# A nanobody against a Laceyella sterol carrier protein

The target was a sterol carrier protein from Laceyella, or possibly one domain of it: MELIRIFTSMAEKINQDPTGISHLNDVYQLEVTSGIYQVRFADGQAEWAEGNKWEPTCSLQIKDEDLLKLVTGKLGATTAVMMGKLKVKGSIEAALRLQKVLKHYAS

The starting binder was this nanobody: EVQLVESGGGVVQPGGSLRLSCAASGFTIDDAAMYWYRQAAGIERELIASILISGSTNYVDSVKGRFTISRDNSENTMYLQMNSLRAEDTGLYYCAKSVLERIGGIYRYNPENYVWGQGTLVTVSS

Residues are numbered sequentially along each chain, not by an antibody scheme. All structures and binding changes described here were computed, not observed.

The site comprised a helical stretch of the target (Thr8 to Gln16), a strand (Ala46 to Glu50) and the loop residues Asp17, Lys53 and Trp54. The binder's CDR2 lay against the helix, while CDR3 reached both helix and strand. Each design was made from, and compared with, the best so far, called the incumbent.

## The binder's loops across helix and strand

Alanine in place of Ser56 in CDR2, with phenylalanine in place of Tyr109 and asparagine in place of Tyr114 in CDR3, was expected to lower affinity. Ser56 had no stable partner, but Tyr109 had hydrogen-bonded to target Glu12 and Tyr114 to target Asn15. The design could not be placed reliably on the target. Loss of the hydroxyls may have mattered, though no change was isolated.

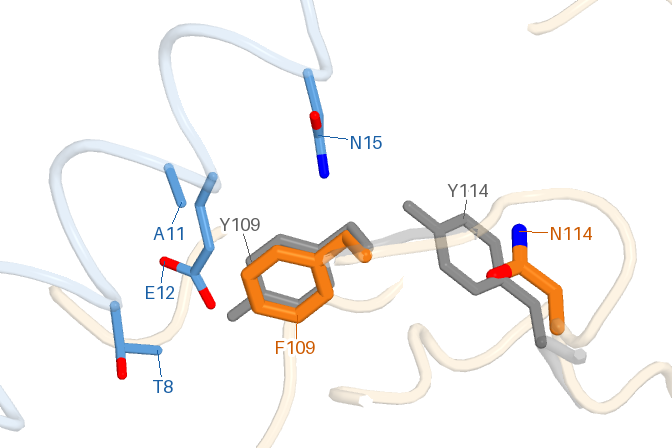
Phenylalanine in place of Tyr109 and asparagine in place of Tyr114, old side chains gray and new ones orange, with target Thr8, Ala11, Glu12 and Asn15 in blue. Throughout, dashed lines are the polar contacts of just the one model drawn; the text goes by what most predictions agree on, which may be fewer bonds.

With methionine in place of binder Leu52, lysine in place of Leu100 and phenylalanine in place of Tyr114, predicted affinity was far lower than the incumbent's. Leu52 had rested on target Lys13, and Leu100 had grazed target Thr8. Phenylalanine lacked a hydroxyl for target Asn15, but without a dependable model of the complex, the blame could not be divided.

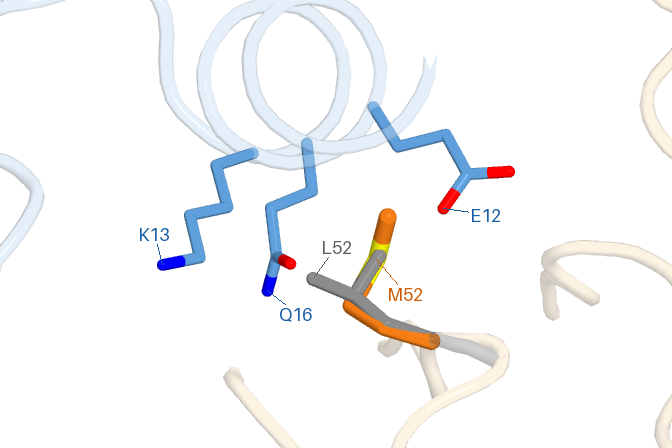
Methionine in place of Leu52, overlaid on the earlier pose, with target Glu12, Lys13 and Gln16.

Proline in place of Gly105 in CDR3 brought a large computed loss in affinity. The glycine had skimmed target Trp48, Ala49, Glu50 and Lys53; with proline, no clear binding arrangement emerged. Proline restricts the backbone and lacks an amide hydrogen, either of which could be costly beside a strand.

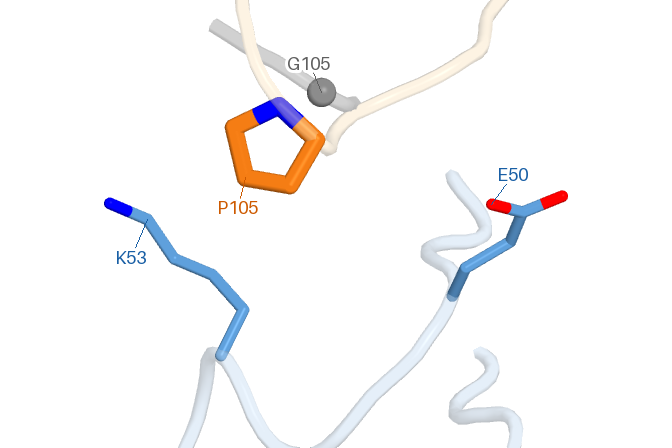
Proline in place of Gly105, with target Glu50 and Lys53.

In CDR2, arginine in place of Ile53 strengthened predicted binding. Isoleucine had hardly reached target Glu12, whereas arginine lay against it and formed a salt bridge. Pairing with this acidic helix residue apparently outweighed the loss of its hydrogen bond to binder Tyr109. This design became the incumbent.

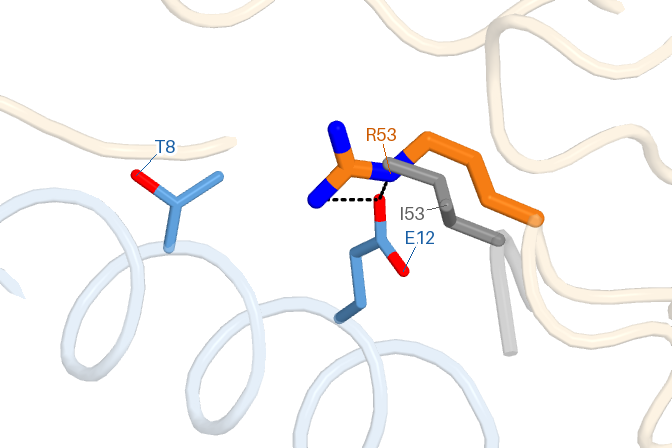
Arginine in place of Ile53, with target Thr8 and Glu12.

Proline in place of Ser98, near the start of CDR3, was predicted to be strongly affinity-enhancing. The contacts did not explain this. Serine had made no lasting contact, proline only brushed target Asn15, and binder Ala33 and Tyr109 stopped packing against target Glu12. Proline may have steadied the loop in a shape suited to the site. It was carried forward with Arg53.

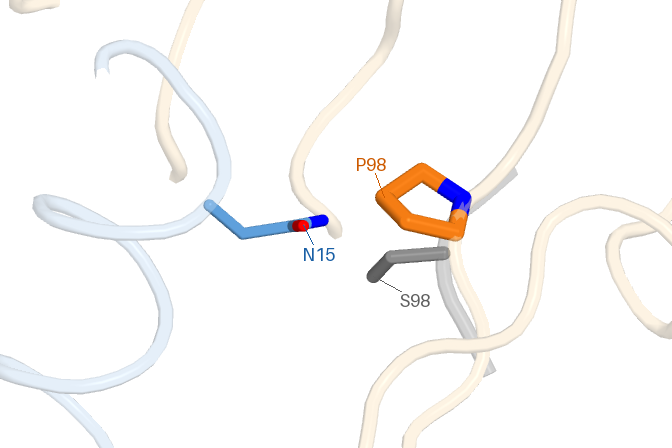
Proline in place of Ser98, with target Asn15.

Lysine in place of binder Gly105 was expected to leave affinity about the same. Where glycine had made only glancing contact, lysine lay against target Glu50, and their backbones hydrogen-bonded. That glutamate also gained a salt bridge from binder Arg102 and a hydrogen bond and packing from binder Tyr107, while binder Ile106 left target Glu47. The added contacts brought no clear benefit, perhaps because taking charged groups out of water has a cost. The incumbent stayed.

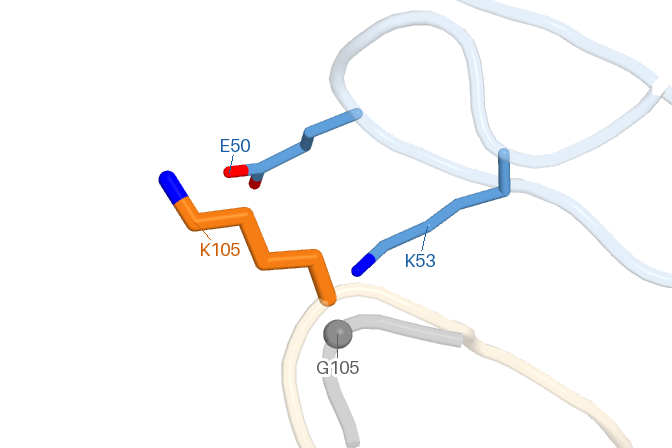
Lysine in place of Gly105, with target Glu50 and Lys53.

## Around target Asn15, Gln16 and Trp48

A design with phenylalanine in place of Tyr35, arginine in place of Ile51 and asparagine in place of Leu52 had far lower modelled affinity. In the incumbent, Tyr35 of CDR1 hydrogen-bonded to target Asn15, Ile51 lightly met target Gln16, and Leu52 nestled against target Glu12, Lys13 and Gln16. No trustworthy complex emerged. The missing hydroxyl, the added charge or the loss of nonpolar packing could each have contributed.

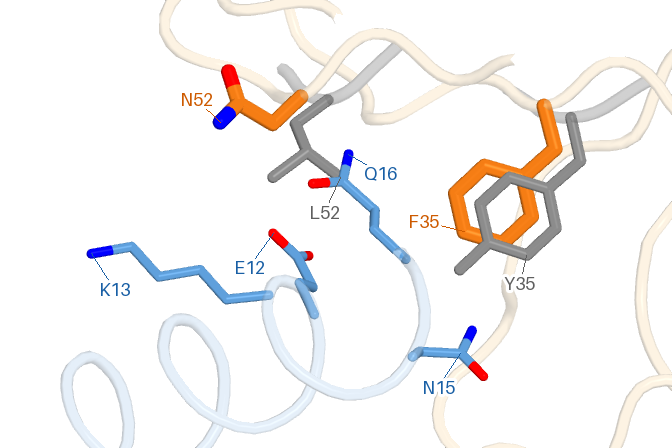
Phenylalanine in place of Tyr35 and asparagine in place of Leu52, with target Glu12, Lys13, Asn15 and Gln16.

Methionine in place of Tyr107 in CDR3 gave a large predicted loss in affinity. Like tyrosine, it packed against target Trp48 and shared a backbone hydrogen bond with it, although binder Leu52 lost its hold on target Lys13. These contacts hardly accounted for so large an effect. A flat, rigid ring may have fitted the tryptophan better than a flexible chain.

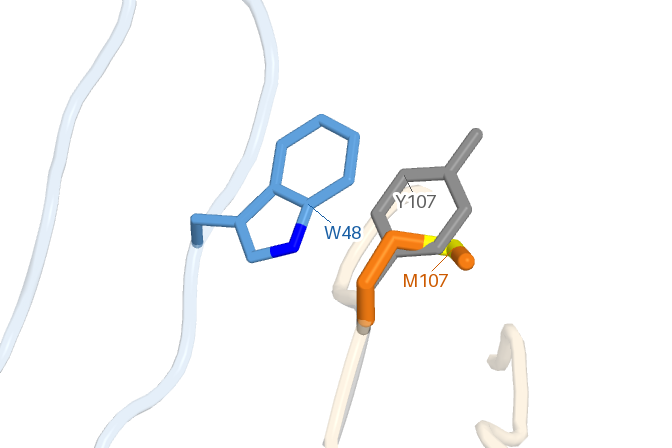
Methionine in place of Tyr107, with target Trp48.

At the base of CDR3, lysine in place of Pro98 greatly weakened computed binding and left the binder's placement uncertain. Proline's contact with target Asn15 had been marginal, so its advantage over both serine and lysine probably lay in shaping the loop.

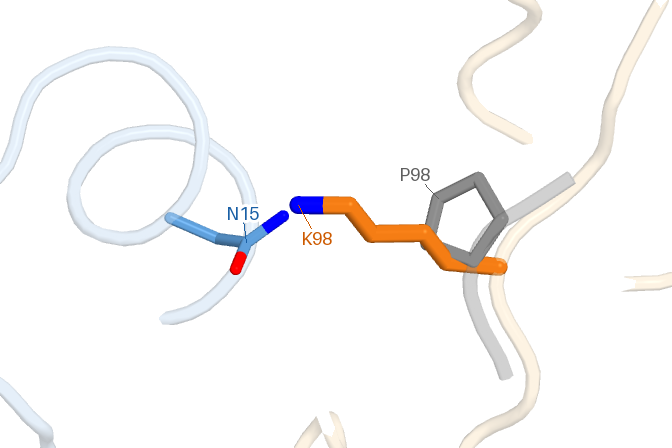
Lysine in place of Pro98, with target Asn15.

Arginine in place of Ser50 in CDR2 was modelled as strongly affinity-reducing. It retained serine's packing against target Gln16 but not the hydrogen bond. Binder Leu52 came away from target Glu12 and Lys13, and binder Asn58 from target Gln16, although binder Tyr109 regained target Glu12. The long side chain seemed to disturb a close fit between CDR2 and the helix.

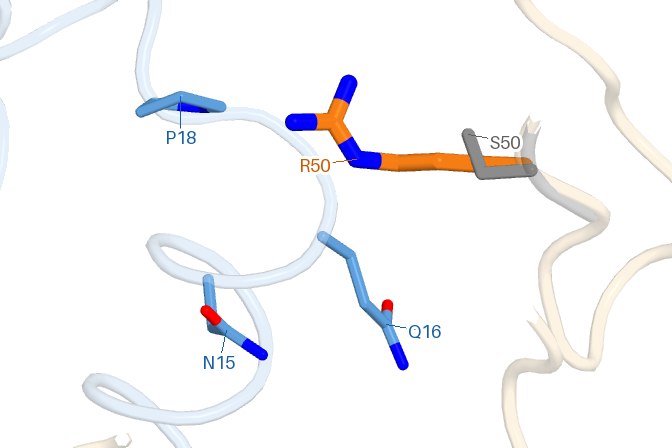
Arginine in place of Ser50, the old binder overlaid on the new pose, with target Asn15, Gln16 and Pro18.

Glutamate in place of binder Thr57, phenylalanine in place of Asn58 and lysine in place of Tyr107 were together expected to lower affinity sharply. Thr57 had just reached target Gln16, and Asn58 had leaned on target Gln16 and Asp17. The new contacts could not be established. Removing the ring beside target Trp48 might have sufficed, given the methionine result, but the CDR2 changes were not tested separately.

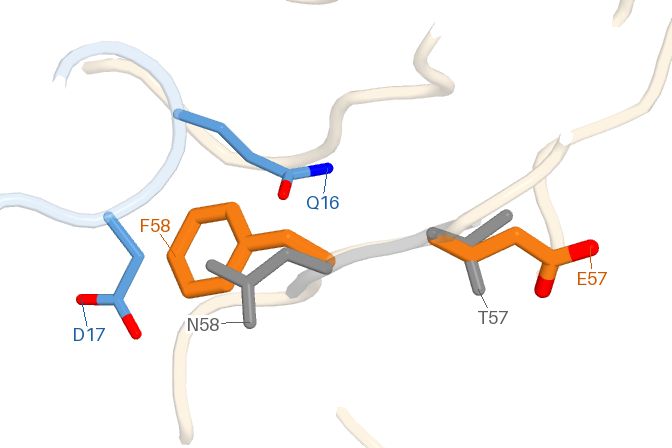
Phenylalanine in place of Asn58 and glutamate in place of Thr57, overlaid on the earlier pose, with target Gln16 and Asp17.

## The face of the helix

With tyrosine in place of binder Leu52, predicted affinity fell far below the incumbent's, and no convincing pose was found. Leucine had fitted against target Glu12, Lys13 and Gln16, whose polar tips sit on hydrocarbon stems. Tyrosine was plausibly too bulky for that space.

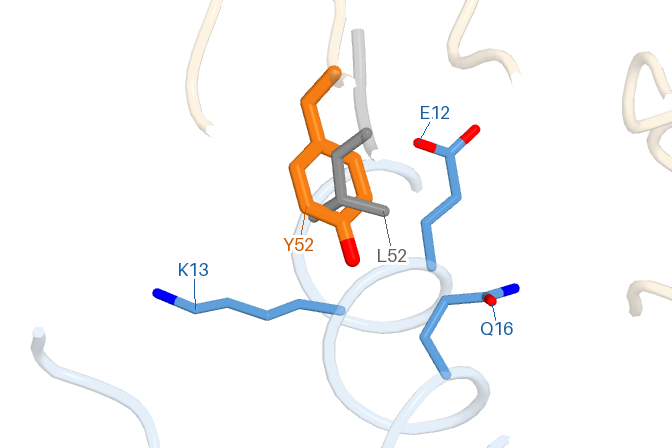
Tyrosine in place of Leu52, with target Glu12, Lys13 and Gln16.

Serine in place of binder Tyr35 produced a computed loss in affinity. The hydrogen bond to target Asn15 disappeared, and serine found no regular partner. It offered a hydroxyl too, but apparently lacked the reach that the ring had supplied.

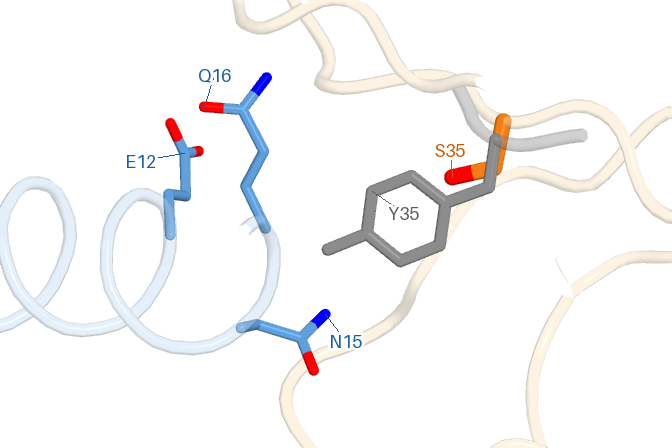
Serine in place of Tyr35, with target Glu12, Asn15 and Gln16.

In CDR3, threonine in place of Tyr109 greatly weakened predicted binding. Tyrosine had covered target Ala11 and Asn15, whereas this design had no well-defined position on the target. A short, branched side chain probably could not fill the space over the small alanine.

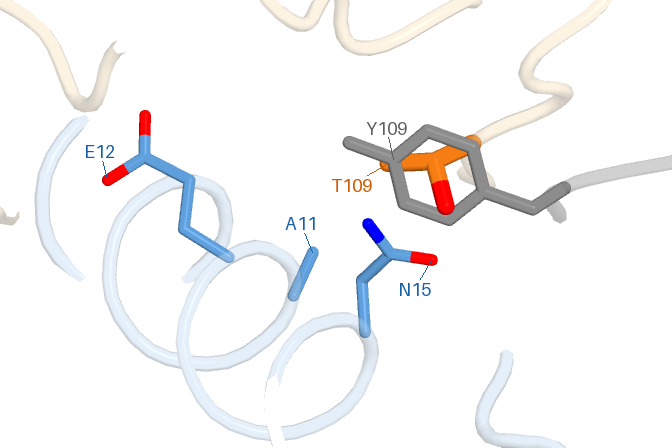
Threonine in place of Tyr109, with target Ala11, Glu12 and Asn15.

Leucine in place of the same Tyr109 was predicted to be affinity-reducing, though less so than threonine. It preserved packing against target Ala11 and Asn15. Elsewhere, binder Ala33 met target Glu12, binder Tyr35 hydrogen-bonded to that glutamate's backbone, and binder Tyr107 reached target Ile4. Even with these additions, leucine seemed only a partial substitute for the broad ring, and the incumbent kept tyrosine.

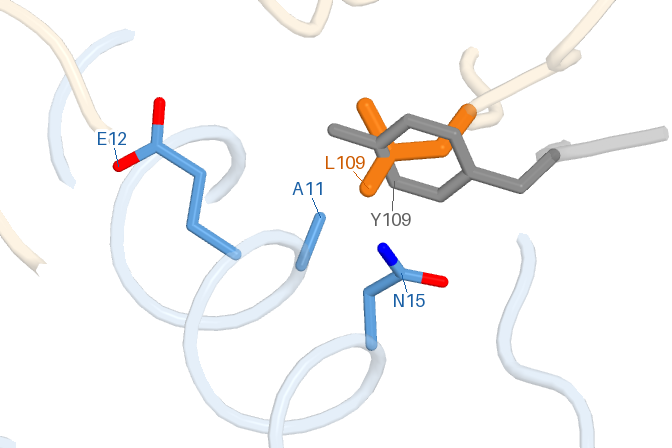
Leucine in place of Tyr109, with target Ala11, Glu12 and Asn15.

## CDR3 near target Lys53 and Thr8

Threonine in place of binder Ile51, aspartate in place of Gly104 and lysine in place of Gly105 were together expected to raise affinity. Thr51, like isoleucine, scarcely met target Gln16. Where Gly104 had only grazed target Lys53, Asp104 made a salt bridge and a backbone hydrogen bond to it. Lys105 again paired backbones with target Glu50, which formed a salt bridge with binder Arg102. Binder Ile106 exchanged target Glu47 for Lys53, and binder Ala33 returned to target Glu12.

Since Lys105 alone had made little difference, the aspartate's charge pairing was a plausible source of the gain, though it was never isolated. All three changes entered the incumbent.

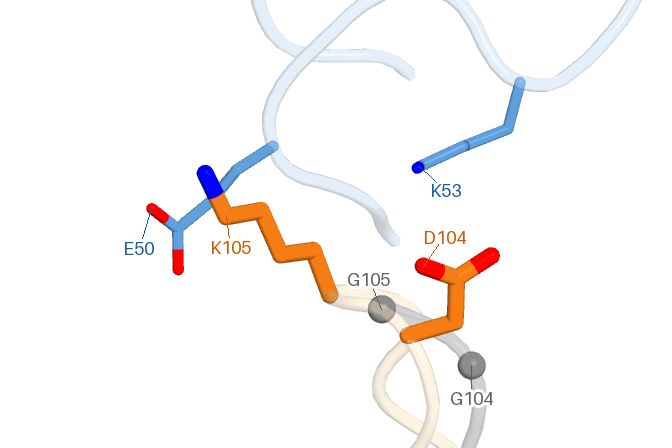
Lysine in place of Gly105 and aspartate in place of Gly104, with target Glu50 and Lys53.

With tyrosine in place of Leu100 in CDR3, modelled affinity was lower than the new incumbent's. Leucine had lightly touched target Thr8 and Trp48, while tyrosine packed against target Thr8 and Ala11. The closer contact did not explain the loss, though fitting the ring may have strained the loop. Leucine was retained.

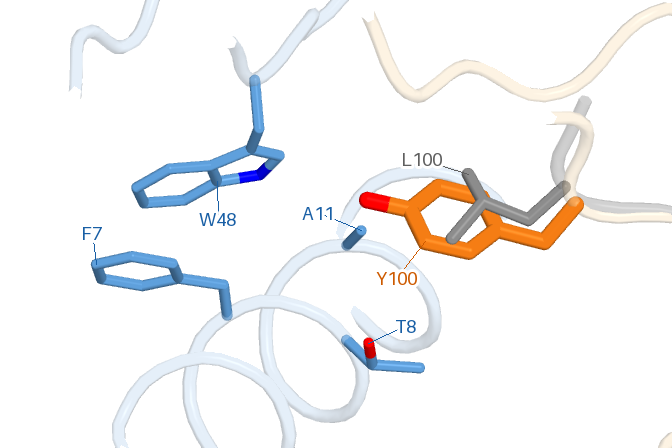
Tyrosine in place of Leu100, with target Phe7, Thr8, Ala11 and Trp48.

## The interface as a whole

The best design carried Thr51, Arg53, Pro98, Asp104 and Lys105. Its interface was modelled with confidence, and its predicted binding was far better than that of the starting nanobody.

Its sequence was: EVQLVESGGGVVQPGGSLRLSCAASGFTIDDAAMYWYRQAAGIERELIASTLRSGSTNYVDSVKGRFTISRDNSENTMYLQMNSLRAEDTGLYYCAKPVLERIDKIYRYNPENYVWGQGTLVTVSS

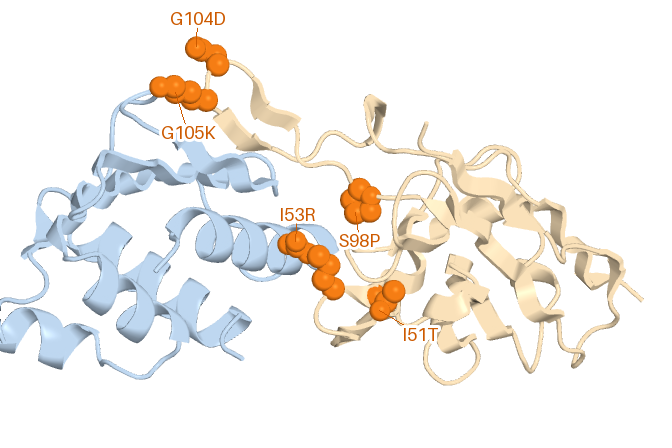
The whole final complex, with the target pale blue, the binder pale orange and side chains that differ from the start as orange spheres.

Along the helix, the predictions favored a binder with tyrosine at 35 to reach target Asn15, a small hydrogen-bonding residue at 50 for target Gln16, and leucine at 52 against target Glu12, Lys13 and Gln16. They also favored arginine at 53 opposite target Glu12 and a broad ring at 109 over target Ala11 and Asn15. Binder Tyr114 kept its hydrogen bond to target Asn15, but was never changed alone.

Along the strand and adjoining loop, they favored tyrosine at binder position 107 against target Trp48 and, as part of a combined change, aspartate at 104 facing target Lys53 with lysine at 105 beside target Glu50. Proline was preferred at binder position 98, probably for loop shape.

The predictions argued against proline at binder position 105, bulkier side chains at 50, 52 and 100, and smaller or nonaromatic substitutes for the tyrosines at 35, 107 and 109. Added contacts alone did not ensure better predicted binding.